The site on this TfoX N-terminal domain-containing protein poses a mixed chemical problem. A phenylalanine and neighboring methionines offer a greasy surface, but around them lie acidic loops, basic side chains and backbone groups that need hydrogen-bond partners. An antibody must cover the nonpolar part while compensating the polar groups for the water it displaces.

Target sequence: MGHDPKELQTVMAAACPPDLELGFRPMFGGIMGYAAGQAFASLSNVGLALKMTGADHAAMRAVPDVRPLRYEPDDPPSKSYLLVPDAMLSDRDSLRSWIARSAAGLKPTTRTPRKKLSEGK

Starting antibody Fv: VH: EVQLVQSGAEVKKPGASVKVSCKASGYTFTNYYIHWVRQAPGQGLEWIGGIDAGSGTPIYRRKFQGRVTMTADTSTSTVYMELSSLRSEDTAVYYCARQYEAAFGYWGQGTLVTVSS VL: DVQVTQSPSSLSASVGDRVTITCRSSQSNGQGYVNDMLSWYLHKPGKAPQLLIYEVDERYSGVPDRFSGSGSGTDFTLTISSLQPEDFATYYCMQIDGNLVTFGQGTKVEIK

Here is the predicted structure of the unmutated complex.
Amino acid sequence: MGHDPKELQTVMAAACPPDLELGFRPMFGGIMGYAAGQAFASLSNVGLALKMTGADHAAMRAVPDVRPLRYEPDDPPSKSYLLVPDAMLSDRDSLRSWIARSAAGLKPTTRTPRKKLSEGK
Amino acid sequence: EVQLVQSGAEVKKPGASVKVSCKASGYTFTNYYIHWVRQAPGQGLEWIGGIDAGSGTPIYRRKFQGRVTMTADTSTSTVYMELSSLRSEDTAVYYCARQYEAAFGYWGQGTLVTVSS
Amino acid sequence: DVQVTQSPSSLSASVGDRVTITCRSSQSNGQGYVNDMLSWYLHKPGKAPQLLIYEVDERYSGVPDRFSGSGSGTDFTLTISSLQPEDFATYYCMQIDGNLVTFGQGTKVEIK
């Protein structure tokens, strides 16, 4: 099934928890999603994939029609990135929950998010 | 089985151009970027650029902008890389590679291009 | 542009040794973005490069378990737990960041 990475970006941004620092950067025919500067989502013609680890990976794998990220049957499956099925793309509350769980599982970073300078402070 | 088969070795004079082909098989050609990577004698791997085999849209490393042209022919599942205004430092083995996400899992066998006066 | 620096440039080792190679990426755009789009390759003269590790720490199909990857942020490591005769080669890390592919300069692993 063909997906448009730009449309996936719109869907993901609309579902994203409001307090999550969400960023996107192009990457060769697709879009990479970042939570507080850490890569956690792949948006491509095969769909939206979320990086999941530990118990959250197992939990998401149990959801109907969730599969590892893979383009062709003979490609190596991603062990971390799981494709969001079309039904979940249409379920904003479910998608928001899995986006939040994906972001929460990311390794802590020393990166400090860029802050706006306060006027008159 | 995924395969990338490249054209044979080339010997060129400085100032000429070379066009190397990479024929793909065993997968859906239009779904992937094909990249070109070279290795000059005694040097490391150097990325030249890549092409979206479906749209034909290339992305070139800045160093090669203006000297390299990449094209894709979906009817033959073949990508081409043409490098112009050749110099002796362009002597290298040139590889094509298929991108899946952030990895190059399948590589062509390499094409030696020798530039000598 | 992102720069990727490998260390060491070369090393000598014996069969059975543990070998560690490091790769550090820089960020040129000031945003501080980091990603897990780092891979490791083995390259022998006369052959195409071979993918060993993708997504920082995932072994590619058919790669022996003596190869492992680790790291996060800008610092990444390839470890060979017990070097075998077929492992004498040059190793490269590679990062994709945006529409840019950058290889490390390579680490030649030679027999002592």

Residues are numbered sequentially along each chain, not by an antibody numbering scheme. All complexes described here were modeled, and the binding outcomes are predictions drawn from them, not measurements. Each mutant was built on and compared with the working design, the best sequence up to that point.

## Mutant 1: light-chain V34L+D36E

In CDR-L1, light-chain Val34 formed backbone hydrogen bonds with target Gly37 and Ala39, while Asp36 made a salt bridge to target Lys51 and a hydrogen bond to Tyr81. With V34L+D36E, predicted affinity was essentially unchanged, and the working design stayed.

Glu36 kept the salt bridge and Leu34 the bond to target Gly37, but the bonds to Ala39 and Tyr81 disappeared, suggesting that they contributed little here.

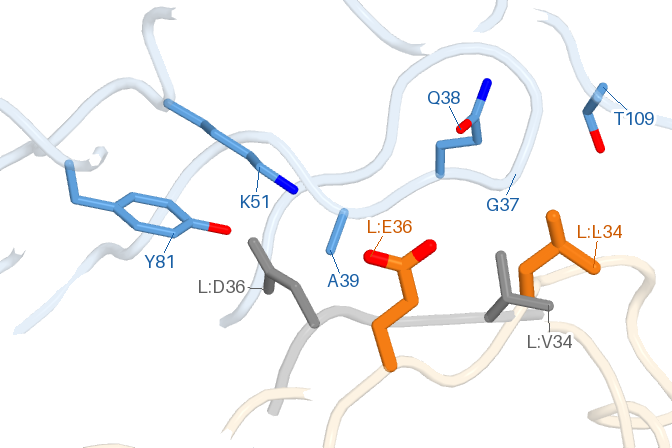
Light-chain V34L+D36E, with old side chains in gray, new ones in orange, and target residues including Gly37, Ala39, Lys51 and Tyr81 in blue. The close-ups each come from a single predicted structure, whose polar contacts are dashed; the text counts only contacts that most of the models share.

## Mutant 2: light-chain D36N

Light-chain D36N replaced the aspartate paired with target Lys51 by a neutral amide of similar size. Predicted binding remained about the same, so the substitution was not kept.

Asn36 only grazed target Ala39 and Lys51. New contacts elsewhere, including a salt bridge from light-chain Asp57 to target Lys107, may have offset the lost charge pair.

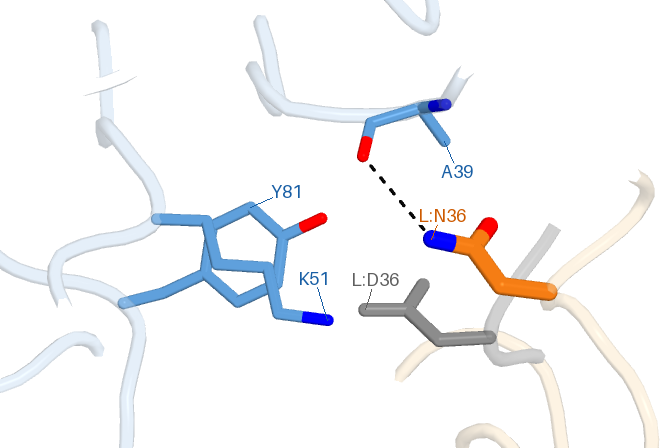
Light-chain D36N with target Ala39, Lys51 and Tyr81.

## Mutant 3: heavy-chain Y106Q + light-chain G32Y

Heavy-chain Tyr106 in CDR-H3 lay at the fringe of target Asp74 and Asp75, and the backbone of light-chain Gly32 hydrogen-bonded to target Arg111. Changing them to glutamine and tyrosine, respectively, was expected to leave affinity much as it was, and neither was retained.

Gln106 made no lasting contact. Light-chain Tyr32 preserved the backbone bond and leaned against target Arg111, apparently without net benefit.

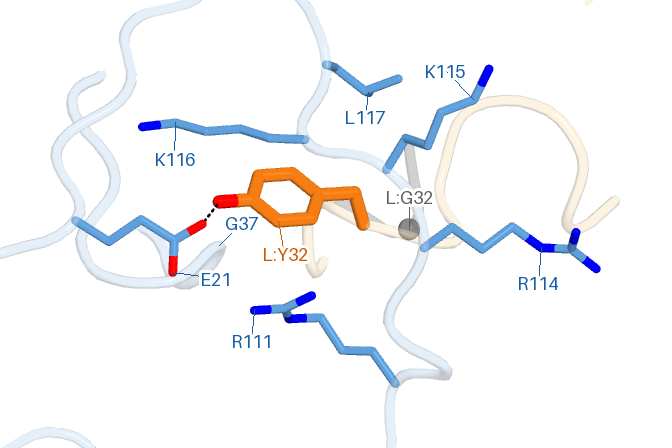
Light-chain G32Y with nearby target residues, including Arg111 and Arg114.

## Mutant 4: light-chain G32E+D36V

Light-chain G32E+D36V added an acid beside target Arg111 and removed the one that engaged target Lys51 and Tyr81. Predicted affinity held level, and the pair was set aside.

Glu32 kept the backbone bond to target Arg111 and reached Arg114, while Val36 rested against target Ala39. As with D36N, the original salt bridge seemed dispensable, perhaps because pairing charges only just repays the cost of stripping their water.

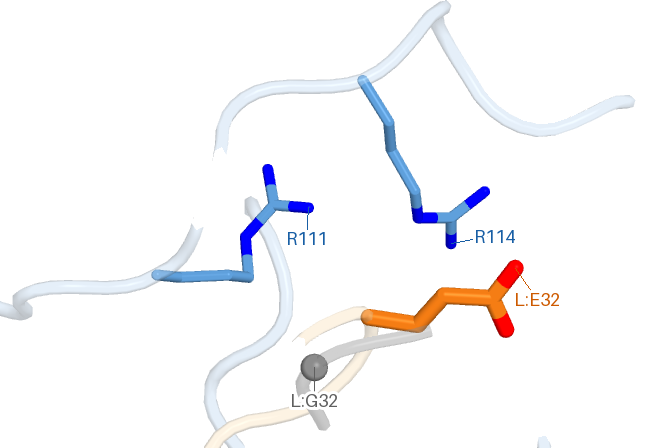
Light-chain G32E with target Arg111 and Arg114.

## Mutant 5: heavy-chain Y106E

Heavy-chain Y106E put glutamate in place of the tyrosine that brushed target Asp74 and Asp75. This mutant was predicted to bind more weakly and was dropped.

Glu106 found no stable partner, and heavy-chain Tyr100 lost contacts with target Leu69, Tyr71 and Asp75. Since neutral glutamine had been tolerated in mutant 3, repulsion from the acidic loop was a likelier cause than loss of the ring.

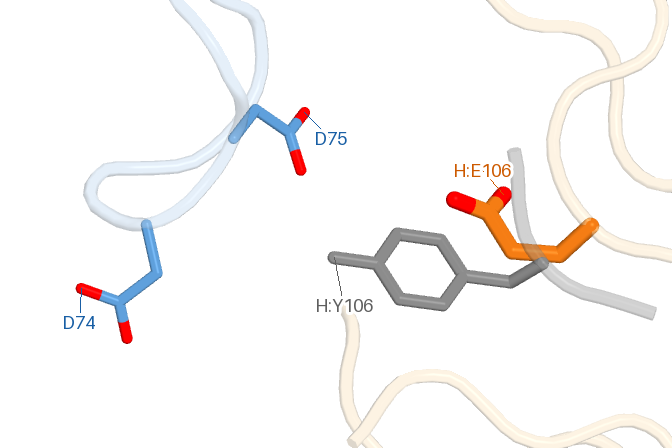
Heavy-chain Y106E with target Asp74 and Asp75.

## Mutant 6: light-chain D36N+M37L

Light-chain D36N+M37L altered adjacent CDR-L1 residues: Asp36, which engaged target Lys51 and Tyr81, and Met37, which lay against target Met27, Met32 and Tyr81. Predicted affinity rose sharply, and this became the working design.

Asn36 now nestled against target Gln38 and Ala39 and hydrogen-bonded to the Ala39 backbone, while Leu37 contacted target Met32 and Ala39. Heavy-chain Glu101 also gained a hydrogen bond to target Ser78. D36N alone had changed little, so the shorter, branched leucine may have let the amide settle against the strand. M37L was not tested alone.

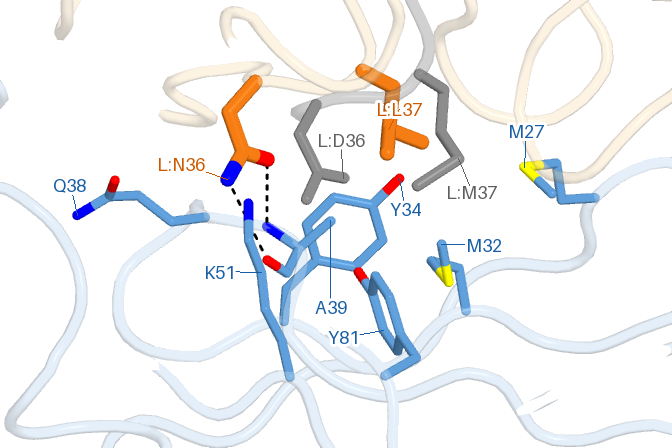
Light-chain D36N+M37L with target residues including Met27, Met32, Gln38, Ala39 and Lys51.

## Mutant 7: light-chain N36W+D97Y

Light-chain N36W+D97Y placed aromatic rings where Asn36 had bonded to target Ala39 and where Asp97, in CDR-L3, had formed a salt bridge with target Arg25. Predicted binding was much weaker, and both substitutions were discarded.

Trp36 touched target Gln38 but lacked the backbone bond, and Tyr97 met target Arg25 through a hydrogen bond and packing, without a complementary charge. Either loss could have driven the decline.

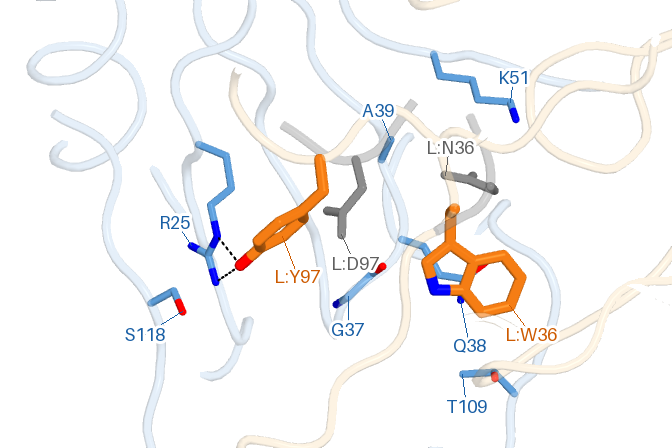
Light-chain N36W+D97Y with target residues including Arg25, Gln38 and Ala39.

## Mutant 8: light-chain G32Q+N36Y

Light-chain G32Q+N36Y changed the glycine bonded to target Arg111 and the asparagine bonded to target Ala39. The pair was expected to reduce affinity greatly and was not adopted.

Gln32 merely skimmed target Arg111 and Arg114, and Tyr36 held on to target Gln38 but not Ala39. Light-chain Leu37 also left that alanine. Larger residues had been tolerated at position 32, which made an ill-fitting ring at 36 the stronger suspect, though it was not isolated.

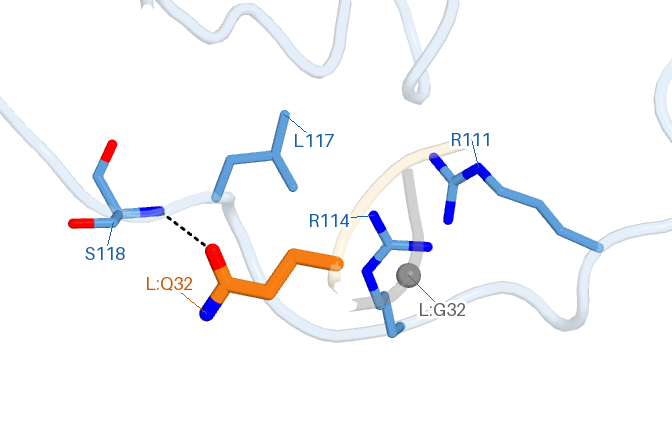
Light-chain G32Q with target Arg111, Arg114, Leu117 and Ser118.

## Mutant 9: light-chain E55L+N99M

In the working design, light-chain Glu55 in CDR-L2 paired with target Lys51 and hydrogen-bonded to Tyr81, while Asn99 in CDR-L3 bonded to the backbone of target Phe28. Predicted affinity fell with E55L+N99M, so the polar residues stayed.

Leu55 still touched target Tyr81, and Met99 spread across target Pro26, Met27 and Phe28. This nonpolar contact probably could not repay the lost salt bridge and hydrogen bonds.

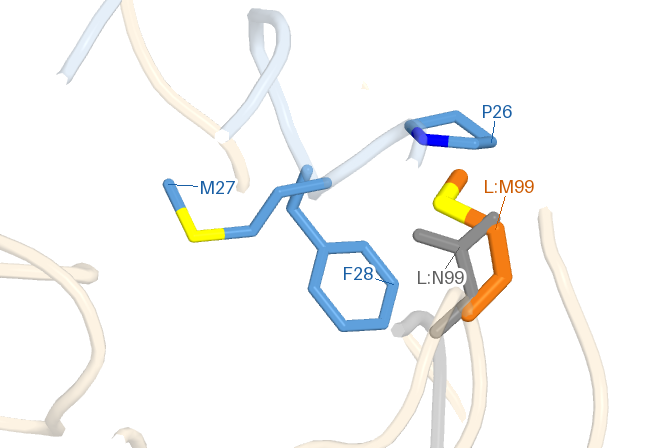
Light-chain N99M with target Pro26, Met27 and Phe28.

## Mutant 10: light-chain L100I

Light-chain L100I moved the branch point of a CDR-L3 side chain that had only glancing contact with target Phe28. Predicted binding was comparable, and leucine remained.

Ile100 was just as peripheral, so the difference in shape presumably had little to act on.

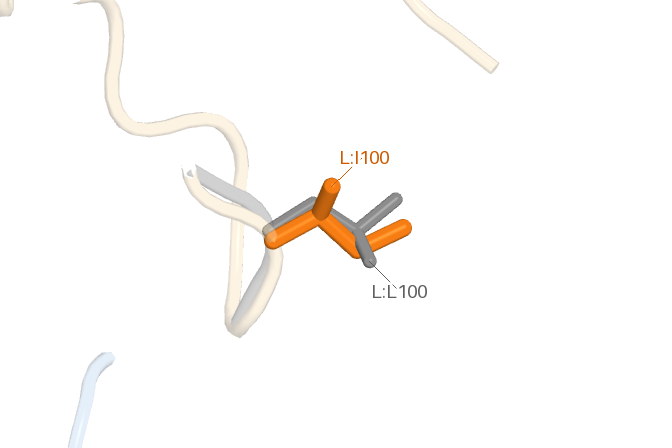
Light-chain L100I, with no target residue near enough to be drawn.

## Mutant 11: heavy-chain A102F + light-chain N35T

Heavy-chain Ala102 in CDR-H3 touched target Met27, and light-chain Asn35 in CDR-L1 scarcely reached target Gly37. Replacing them with phenylalanine and threonine made no appreciable difference to predicted affinity, and the working design stood.

Phe102 contacted target Met27, Met32, Ser42 and Tyr81, while Thr35 stayed marginal. However, the heavy chain lost contacts with target Tyr71, Glu72 and Asp75, which may have canceled the value of the broader packing.

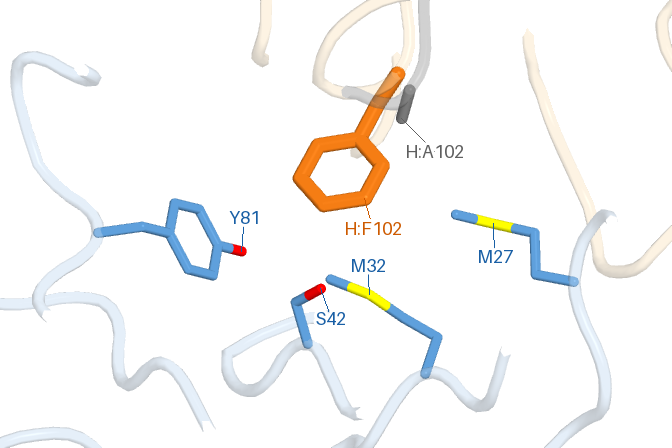
Heavy-chain A102F with target Met27, Met32, Ser42 and Tyr81.

## Mutant 12: heavy-chain Q99L

Heavy-chain Q99L exchanged a CDR-H3 glutamine lying against target Phe28 for leucine. The mutant was predicted to bind more tightly and became the working design.

Leu99 contacted the same ring, and heavy-chain Glu101 added packing against target Ser78, although contacts with target Met27, Arg25 and Arg111 were lost elsewhere. Leucine likely suited the phenylalanine better because it covered the ring without burying a polar amide.

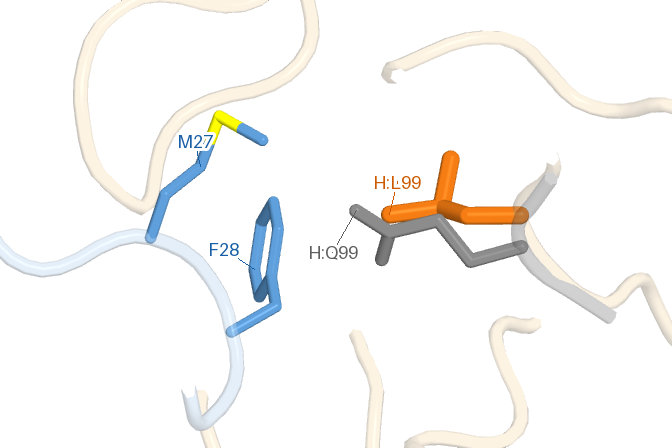
Heavy-chain Q99L with target Met27 and Phe28.

## Mutant 13: heavy-chain L99H+Y100R

Heavy-chain L99H+Y100R replaced the leucine beside target Phe28 along with Tyr100, which lay over target Asp75 and Pro76 and bonded to the Pro76 backbone. Predicted affinity fell steeply, and the pair was rejected.

The antibody shifted on the target. His99 still touched target Phe28, but Arg100 turned to target Asn45 and Tyr71, and heavy-chain Glu101 ended up near the like-charged target Asp75. Added polarity beside the phenylalanine and loss of the tyrosine's hold could both have contributed.

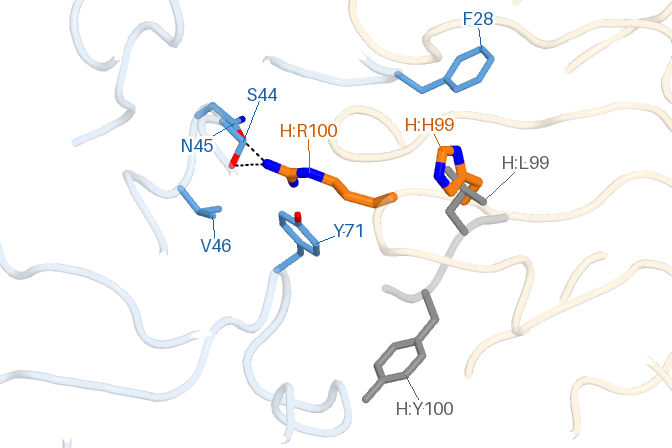
Heavy-chain L99H+Y100R, with the old binder overlaid on the new pose, near target residues including Phe28, Asn45 and Tyr71.

## Mutant 14: light-chain N36D

Light-chain N36D restored the starting aspartate where Asn36 bonded to the backbone of target Ala39, this time with leucine next door. The mutant was predicted to bind far more weakly, so asparagine stayed.

Asp36 hardly reached target Gln38 and Ala39. Light-chain Glu55 lost its salt bridge to target Lys51, and heavy-chain Leu99 lost contact with target Phe28. This single substitution showed that Asn36 mattered in this setting, plausibly because its side chain can donate a hydrogen bond and a carboxylate cannot.

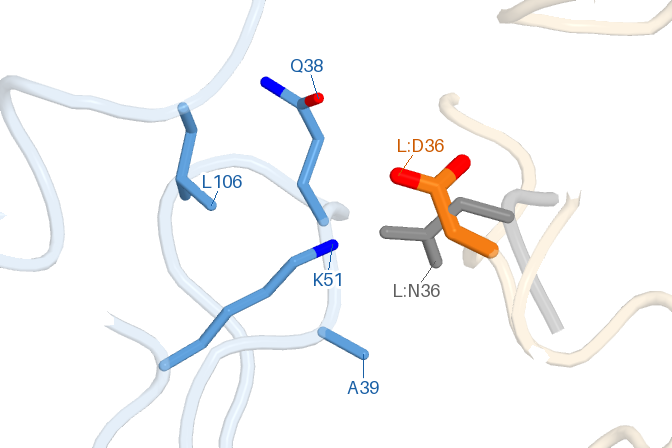
Light-chain N36D with target Gln38, Ala39, Lys51 and Leu106.

## Mutant 15: heavy-chain Y32H + light-chain V34G

Heavy-chain Tyr32 in CDR-H1 touched and hydrogen-bonded to target Glu72, while light-chain Val34 by now rested on target Thr109. Substituting histidine and glycine, respectively, was expected to enhance affinity, and both were carried forward.

His32 reproduced the interactions with target Glu72, and Gly34 had only faint contact with target Gly37 and Gln38. These contacts did not explain the gain. Glycine may have relaxed CDR-L1, but neither substitution was tested separately.

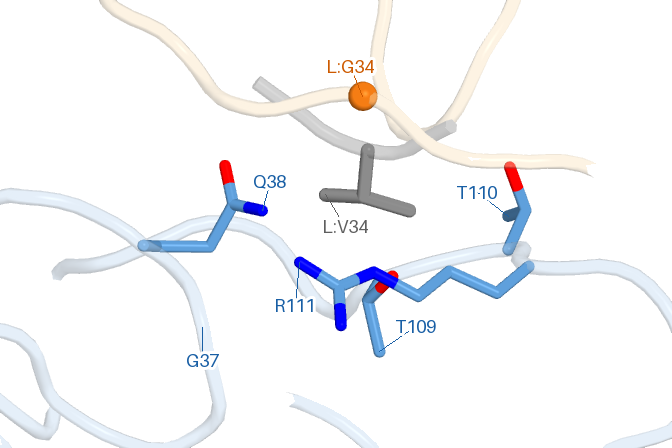
Light-chain V34G with target residues including Gly37, Gln38 and Thr109.

## Mutant 16: light-chain N29D+Q31S

In CDR-L1, light-chain Asn29 had no consistent partner, and Gln31 lay against target Arg114. N29D+Q31S left predicted binding about level and was not taken up.

Asp29 only brushed target Arg114, and Ser31 fell out of contact. The added acid formed no salt bridge, which may be why it offered little.

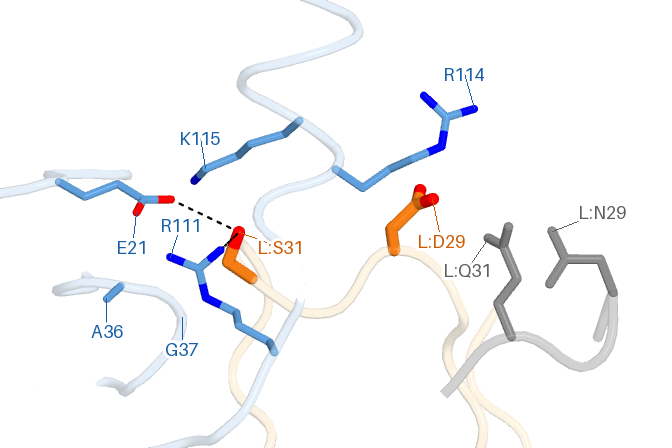
Light-chain N29D+Q31S, with the old binder overlaid on the new pose, near target residues including Arg111, Arg114 and Lys115.

## Mutant 17: light-chain Q31S

Light-chain Q31S alone shortened the side chain that touched target Arg114. Predicted affinity hardly moved, and glutamine was retained.

Ser31 again had no persistent contact, suggesting that packing against this arginine was worth little.

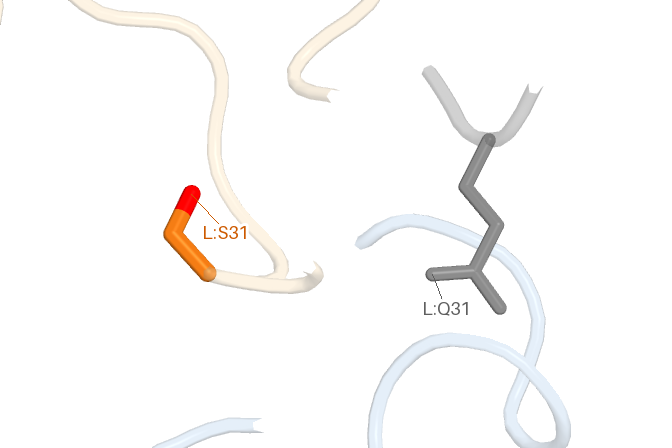
Light-chain Q31S, with the old binder overlaid on the new pose and no target residue near enough to be drawn.

## The resulting design

Mutant 15 was the best design overall, with predicted binding far stronger than that of the start. It carried heavy-chain Y32H+Q99L and light-chain V34G+D36N+M37L.

Final sequence: VH: EVQLVQSGAEVKKPGASVKVSCKASGYTFTNHYIHWVRQAPGQGLEWIGGIDAGSGTPIYRRKFQGRVTMTADTSTSTVYMELSSLRSEDTAVYYCARLYEAAFGYWGQGTLVTVSS VL: DVQVTQSPSSLSASVGDRVTITCRSSQSNGQGYGNNLLSWYLHKPGKAPQLLIYEVDERYSGVPDRFSGSGSGTDFTLTISSLQPEDFATYYCMQIDGNLVTFGQGTKVEIK

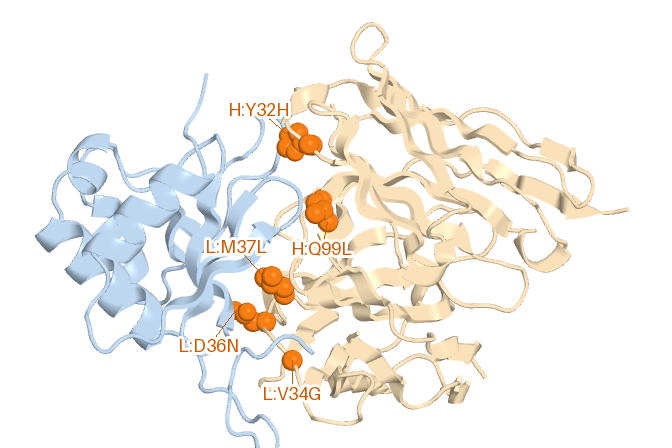
The final complex, with the target in pale blue, the binder in pale orange and side chains that differ from the start as orange spheres.

## What the predictions favored

The predictions favored a largely nonpolar enclosure for target Phe28, built from heavy-chain Tyr33, His35, Trp47, Ile59 and Leu99 and light-chain Ile96 and Val101. Leucine was preferred to glutamine at heavy-chain position 99. At target Ala39, they favored a small, neutral hydrogen-bond donor, light-chain Asn36, together with Leu37. Heavy-chain His32 and light-chain Gly34 were favored as a pair.

Around these sites, the best model matched charges: light-chain Glu55 with target Lys51, light-chain Asp97 with target Arg25, and heavy-chain Arg98 with target Asp75. Light-chain Asn99 and heavy-chain Tyr100 hydrogen-bonded to the target backbone. None of these residues was varied alone, so their individual worth remained uncertain. Extra contact with target Arg111 and Arg114 brought no evident reward.

The predictions argued against an acid at heavy-chain position 106, against aspartate or a bulky ring at light-chain position 36 once Leu37 was present, and against trading paired charges and backbone hydrogen bonds for nonpolar bulk.